# A helical minibinder against dihydrodipicolinate reductase

The binder covers a patch of strands and loops on dihydrodipicolinate reductase from Pseudomonadota, where aromatic and aliphatic side chains lie among basic ones. All structures and binding effects described here are computed, and none has been measured.

Target sequence: MRYSTGFKTLLFASVLFSFPLMSAAQTNEWITEEDRFINLIDGKKLKRFLIELSVQTDGTITGMGAGTDVTGNWNWQDNYFCRNLSWGNRDLGSDCQKVELKDKKLFFTSDRGLGTTAGFTIQEYLP

Starting binder: SEAEHIIKQMYKDFAEVMKENPTEEQVEEILDDIQNIEKIIKQEMAEIKKAGGANAKQELKDKQRILKVLQMLIRKVEAKLKRLQAQ

Backbone model:
Amino acid sequence: MRYSTGFKTLLFASVLFSFPLMSAAQTNEWITEEDRFINLIDGKKLKRFLIELSVQTDGTITGMGAGTDVTGNWNWQDNYFCRNLSWGNRDLGSDCQKVELKDKKLFFTSDRGLGTTAGFTIQEYLP
Amino acid sequence: SEAEHIIKQMYKDFAEVMKENPTEEQVEEILDDIQNIEKIIKQEMAEIKKAGGANAKQELKDKQRILKVLQMLIRKVEAKLKRLQAQ
Repeated sequence: MRYSTGFKTLLFASVLFSFPLMSAAQTNEWITEEDRFINLIDGKKLKRFLIELSVQTDGTITGMGAGTDVTGNWNWQDNYFCRNLSWGNRDLGSDCQKVELKDKKLFFTSDRGLGTTAGFTIQEYLP
Repeated sequence: SEAEHIIKQMYKDFAEVMKENPTEEQVEEILDDIQNIEKIIKQEMAEIKKAGGANAKQELKDKQRILKVLQMLIRKVEAKLKRLQAQ
């Protein structure tokens, strides 16, 4: 029965072709574990328009936004990046954020994923 | 000056994000980024006006220069978005 598999393979190929492509890779990676997050940000700069941040493994945040110092602290709580930030003397408050990775960008969605999203490009420090 | 340094960095960052032939979705993200900076600068200017101080006039003048450039860049991004949406 060598030819039976040939005909059925043609039908199965059509069906399998459709389903594997649908599941393949259209979703962001939800970063739920602190170790994974640390691996992504350790020794890196997070960049968006006029903003550069360093999220350091000791739980500090430092950086610059439009010529103003940005400072803060963070910790990992359950599945979320929880941080407080100051922009110069302006307290931006505390928030726990969903972290997602896509195409070398980290997306931080406020209010545990229910709020607004800010995207940062992961960059190496350049001399 | 500090304002001139920030404006130079602003043009550099803008050129980088626009040269990658951004999609409509990416242009919307760029617009949101620039508008968030505009909001922050406007809030800083309001705080300086309220607090006053010896350097307030110069600080406001510098931030107004930065704000005008941001608003021009916002118009450029809005025009790009319009062109993409018309396709």

Every substitution is made in the three-helix binder, and each candidate is built on the running best and compared with it.

## The hydrophobic patch and its margins

The first candidate changes isoleucine 6 to leucine and isoleucine 37 to tryptophan. In helix 1, Ile6 rests on target Ala66 and Gly67, while Ile37 in helix 2 meets target Leu50 and Ile51. This variant probably binds the target better, according to the prediction, and becomes the running best.

Leu6 retains target Ala66. Trp37 spreads across target Phe49, Leu50, Ile51, Gly65, Ala66 and Trp87, and hydrogen-bonds to the Phe49 backbone. The binder resettles, losing hydrogen bonds from its Gln43 and Glu44 but gaining one from its Glu16 to target Gln123. The broad indole plausibly buries more hydrophobic surface, though neither substitution is tested alone.

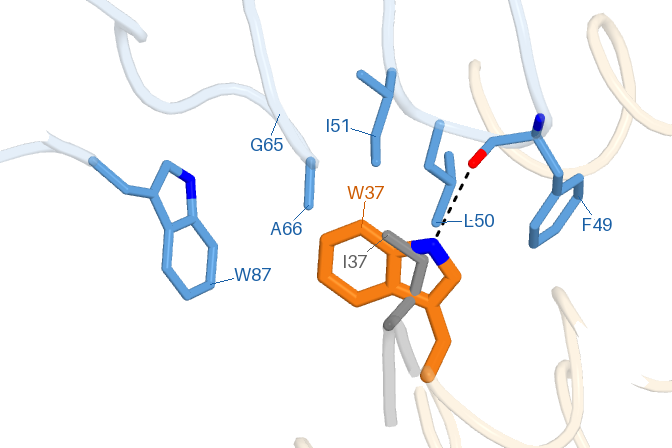
Isoleucine 37 to tryptophan, with the old side chain gray, the new one orange, and target residues including Phe49, Leu50 and Trp87 blue. In every panel, a dashed line is a polar contact in that particular model; the text follows the consensus of the predictions, so the two can differ.

Next come leucine 6 to phenylalanine and, in helix 2, isoleucine 34 to tyrosine, replacing residues that touch target Ala66 and Phe49 respectively. Introducing them is predicted to lower binding sharply. Phe6 reaches target Leu50, Ala66 and Gly67, and Tyr34 stays on Phe49, but the binder moves and loses polar links to target Leu50, Lys105 and Gln123. One or both rings may be too bulky.

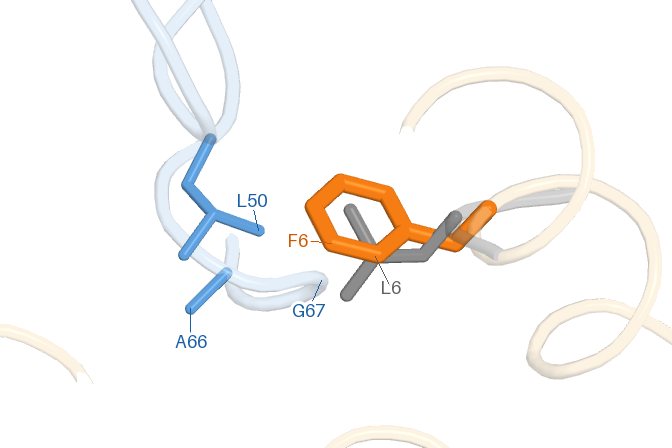
Leucine 6 to phenylalanine, with target Leu50, Ala66 and Gly67.

Binder Phe14 in helix 1 grazes target Phe49, and binder Glu44 in helix 2 grazes target Trp87 and Arg90. If phenylalanine 14 is changed to methionine and glutamate 44 to serine, predicted binding is likely to be comparable. Met14 remains marginal and Ser44 makes no lasting contact, suggesting that neither position contributes much. The pair is not kept.

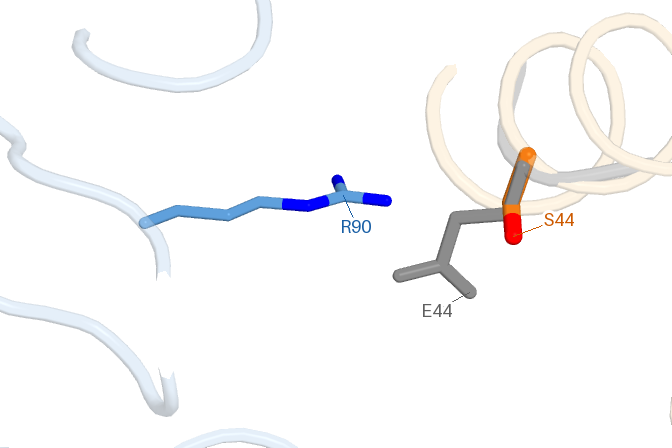
Glutamate 44 to serine, with target Arg90.

Glutamate 29 to arginine and isoleucine 34 to aspartate alter helix 2 where it forms a salt bridge with target Lys105 and leans on target Phe49. The computed effect on binding is strongly unfavorable. The binder docks differently, with its Arg29 against target Met64, Gly67 and Asp69, and its Asp34 only skimming target Phe49 and Leu50. Either reversing a paired charge or placing a carboxylate against a hydrophobic ring could be responsible.

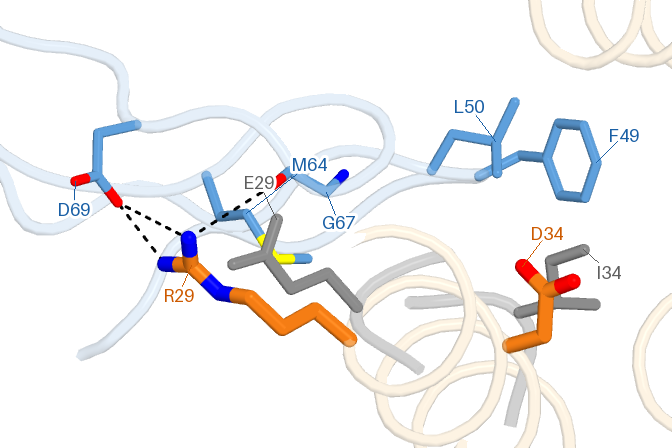
Glutamate 29 to arginine and isoleucine 34 to aspartate, with target Phe49, Leu50, Met64, Gly67 and Asp69.

## Around the target's Phe49 and Leu50 loop

Leucine 70 to threonine replaces a helix 3 residue lying against target Phe49. Relative to the running best, it seems to disfavor complex formation greatly in the model. Thr70 loses touch with the target, the binder shifts, and its Trp37 gives up target Ile51 and the Phe49 backbone hydrogen bond. A short, polar side chain probably cannot cover the ring as leucine does.

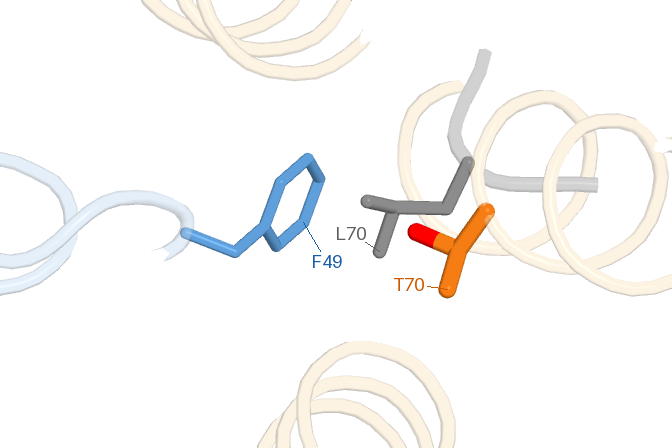
Leucine 70 to threonine, with target Phe49.

Aspartate 13 to glycine removes a helix 1 side chain that pairs with target Lys47, touches Phe49 and hydrogen-bonds to the Leu50 backbone. The glycine variant is expected to bind far worse. Gly13 hardly reaches target Phe49, and the displaced binder's Met10 and Leu70 leave that ring, although its Glu16 picks up Lys47. The carboxylate appears to position the binder on the loop, and glycine may also weaken the helix.

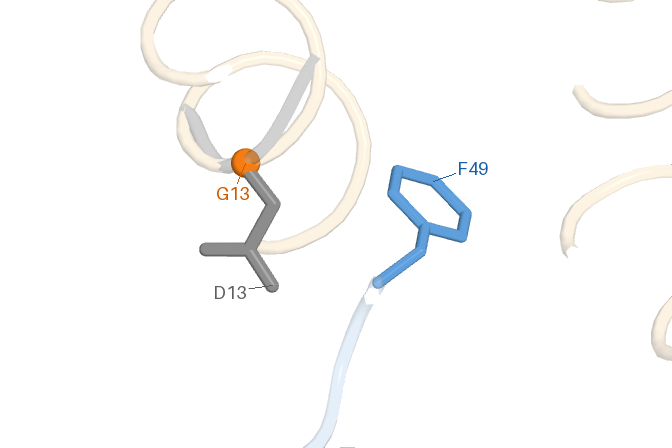
Aspartate 13 to glycine, with target Phe49.

One turn away, binder Met10 lies on target Phe49 and Leu50. Introducing methionine 10 to phenylalanine will, by the prediction, lower binding steeply. Phe10 keeps only Leu50, and binder Leu70 and Leu73 come off target Phe49 as the helices move. A rigid ring probably fits poorly where methionine can bend.

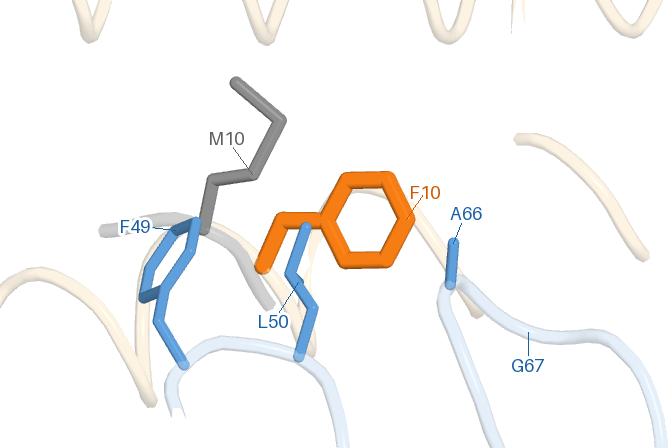
Methionine 10 to phenylalanine, with target Phe49, Leu50, Ala66 and Gly67.

Isoleucine 34 to histidine revisits the helix 2 contact with target Phe49. If it is made, modelled binding is likely to be better, so His34 joins Leu6 and Trp37 in the running best. His34 still lies against Phe49, while binder Met10 and Leu73 lose that ring and binder Glu29 loses its salt bridge to target Lys105. A compact, polar ring may suit this spot, but the contacts do not explain the gain.

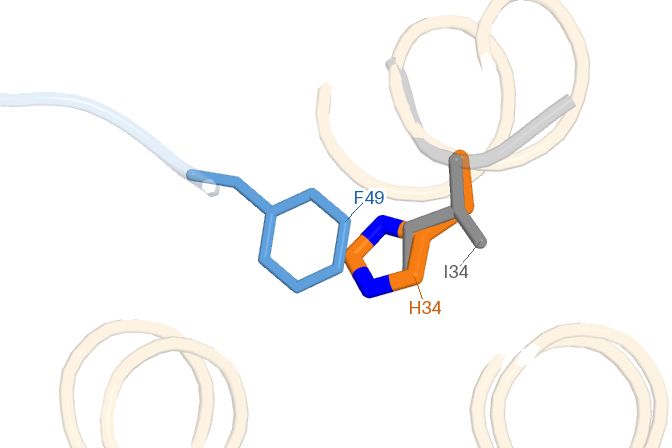
Isoleucine 34 to histidine, with target Phe49.

Another candidate combines aspartate 13 to glutamate with phenylalanine 14 to histidine. Binder Asp13 engages target Lys47, Phe49 and Leu50, whereas its neighbor only brushes Phe49. The prediction shows essentially no effect on binding, and the pair is set aside. Glu13 preserves the salt bridge and backbone hydrogen bond, and His14 stays peripheral. The carboxylate seems to matter more than side-chain length.

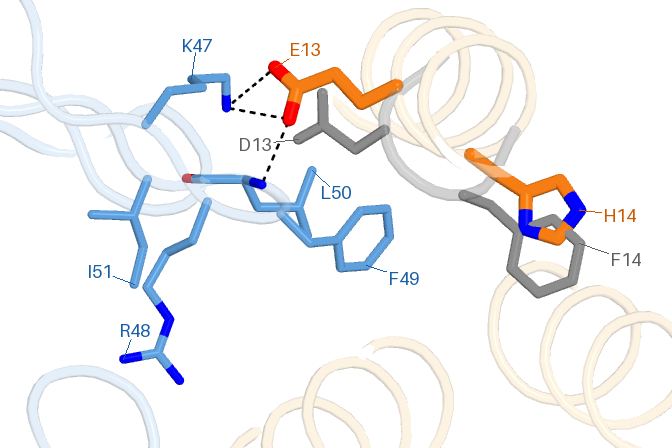
Aspartate 13 to glutamate and phenylalanine 14 to histidine, with target Lys47 through Ile51.

## The flanks and rim of the interface

Isoleucine 40 to valine trims a helix 2 residue resting on target Trp87. Relative to the running best, it seems to leave modelled complex formation unaffected and is not adopted. Val40 keeps Trp87 and also meets target Phe12 and Val15, so either branched side chain apparently suffices.

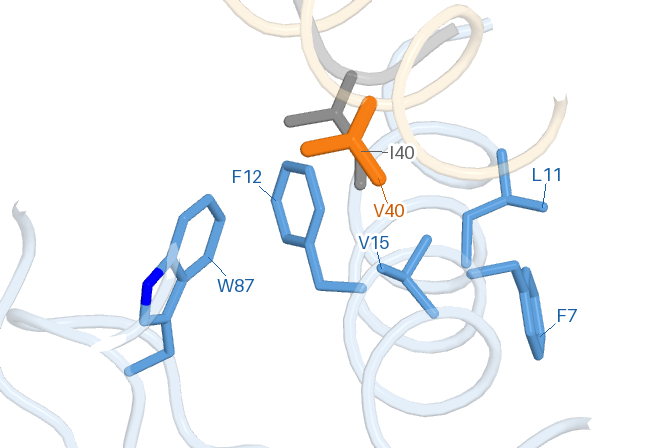
Isoleucine 40 to valine, with target Phe12, Val15 and Trp87.

Leucine 6 to glutamine is paired with glutamate 47 to aspartate. Binder Leu6 touches target Ala66, and binder Glu47 in helix 2 forms a salt bridge with target Arg90. This variant is predicted to bind much worse. The binder shifts, with Gln6 still on Ala66 and Asp47 scarcely reaching Arg90. Added polarity at position 6, the shorter acid, or both may account for the loss.

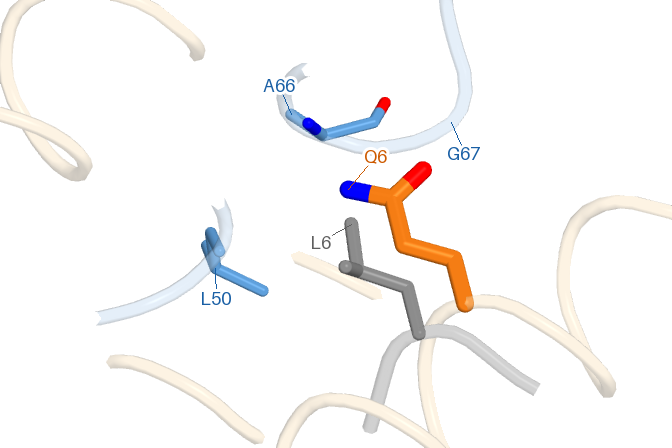
Leucine 6 to glutamine, with target Leu50, Ala66 and Gly67.

Glutamate 25 to threonine changes a helix 2 residue with no regular partner on the target. Introducing it is expected to leave binding intact. Thr25 finds no partner either, which probably explains the indifference, and the running best stands.

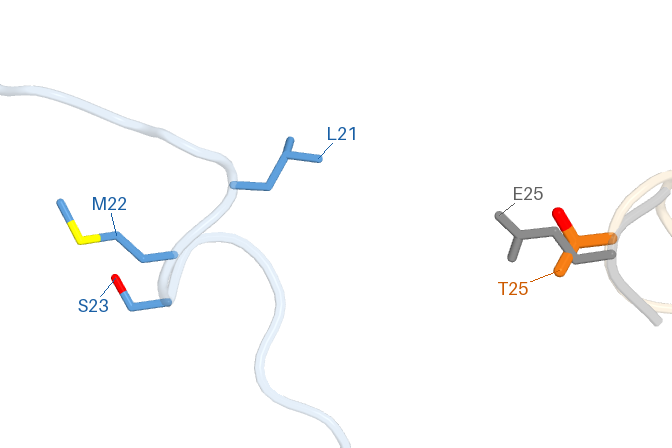
Glutamate 25 to threonine, with target Leu21, Met22 and Ser23.

Leucine 6 to alanine and glutamate 47 to glutamine again alter the contacts with target Ala66 and Arg90. If both are made, computed binding is likely to be far poorer. Ala6 only skims the target, Gln47 trades the salt bridge for contact with target Phe12, and the binder's movement brings its Asp13 near the like-charged target Glu52. Lost packing and lost charge pairing are both plausible causes and cannot be separated here.

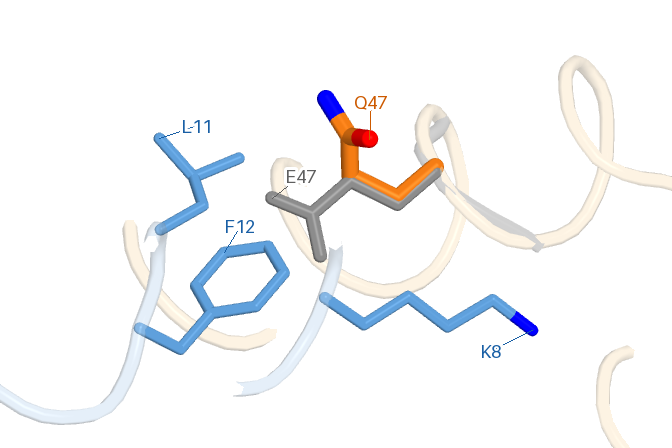
Glutamate 47 to glutamine, with target Lys8, Leu11 and Phe12.

Aspartate 13 to methionine comes with glutamate 44 to aspartate. The first replaces the partner of target Lys47, Phe49 and Leu50, and the second a faint contact with target Trp87 and Arg90. The predicted effect on binding is highly unfavorable. Met13 touches Phe49 but makes neither polar link, Asp44 falls out of contact, and the shifted binder loses its salt bridge to Arg90. Given the glycine result, the missing carboxylate at position 13 is the likelier cause.

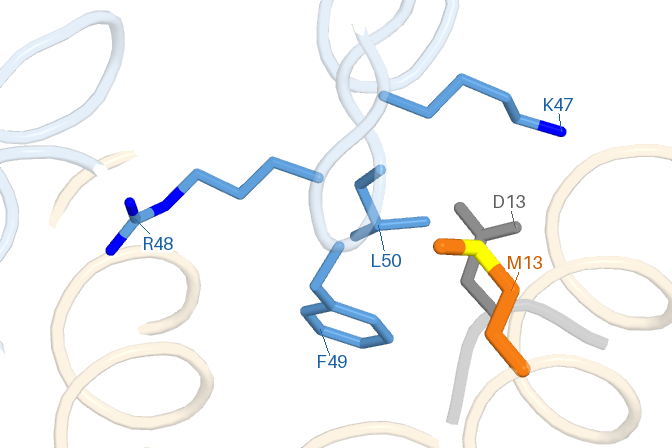
Aspartate 13 to methionine, with target Lys47, Arg48, Phe49 and Leu50.

Glutamate 25 to valine returns to a position without a persistent target contact. Relative to the running best, it seems to leave predicted complex formation unchanged and is not retained. Val25 is equally unengaged, consistent with a site outside the interface.

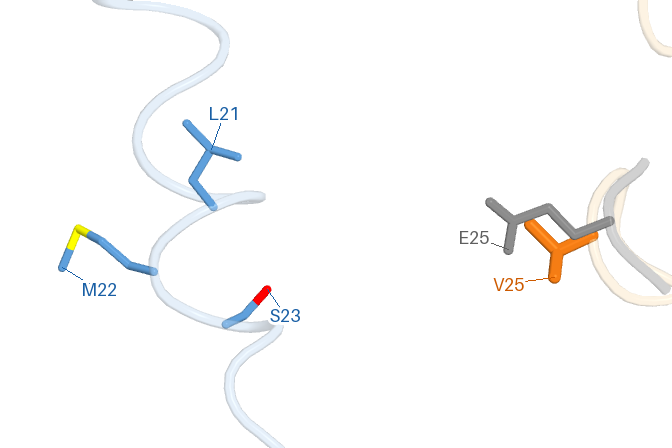
Glutamate 25 to valine, with target Leu21, Met22 and Ser23.

Lysine 50 to tyrosine changes a residue late in helix 2 that has no stable hold on the target. The tyrosine variant probably binds about equally, as modelled, and is not carried forward. Tyr50 also forms no lasting contact, so its ring presumably has nothing to cover.

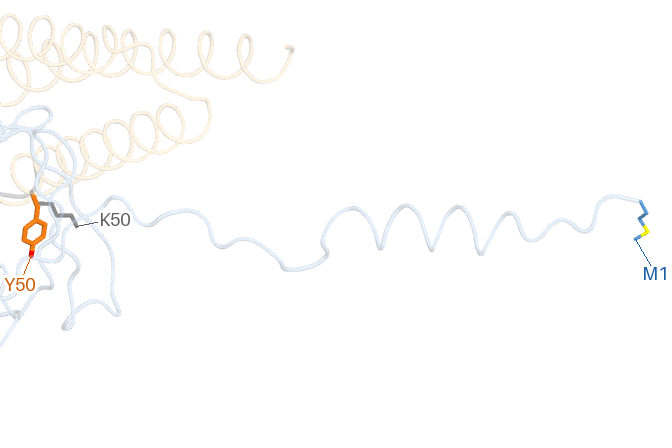
Lysine 50 to tyrosine, with target Met1.

## The interface as a whole

The best design carries isoleucine 6 to leucine, isoleucine 34 to histidine and isoleucine 37 to tryptophan. It is predicted to bind better than the start, and its interface is modelled with confidence.

Final binder: SEAEHLIKQMYKDFAEVMKENPTEEQVEEILDDHQNWEKIIKQEMAEIKKAGGANAKQELKDKQRILKVLQMLIRKVEAKLKRLQAQ

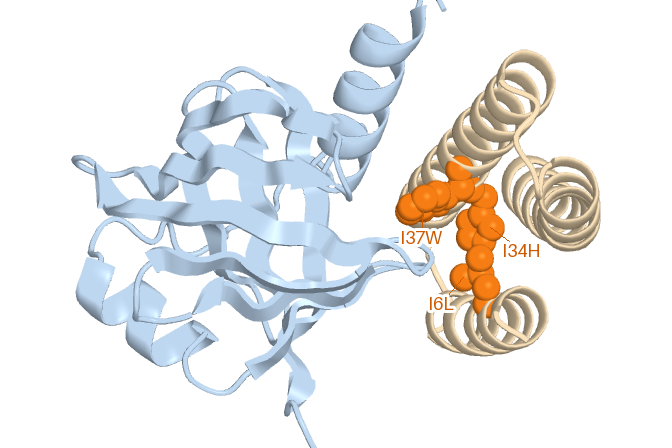
The final complex, with the target pale blue, the binder pale orange, and side chains that differ from the start as orange spheres.

The predictions favor a binder that fits closely around target Phe49 and Leu50. On the binder, that means tryptophan at 37 reaching across to target Trp87, histidine at 34, flexible methionine at 10 and leucine at 70. Leucine at 6 and either isoleucine or valine at 40 complete the hydrophobic face. Around it, the predictions favor acids facing the target's basic residues: aspartate or glutamate at 13 for Lys47 and the Leu50 backbone, and probably glutamate at 47 for Arg90. Binder Asp33 also pairs with target Arg48 but is never varied, and the evidence for binder positions 6, 37 and 47 comes only from paired substitutions.

The clearest predicted liabilities in the binder are losing the acid at 13, phenylalanine at 10 and threonine at 70. Phenylalanine, glutamine or alanine at 6, tyrosine or aspartate at 34, arginine at 29, and aspartate or glutamine at 47 also warrant caution, though each appears only alongside another change. The substitutions tried at binder positions 14, 25 and 50, like serine at 44, make little predicted difference.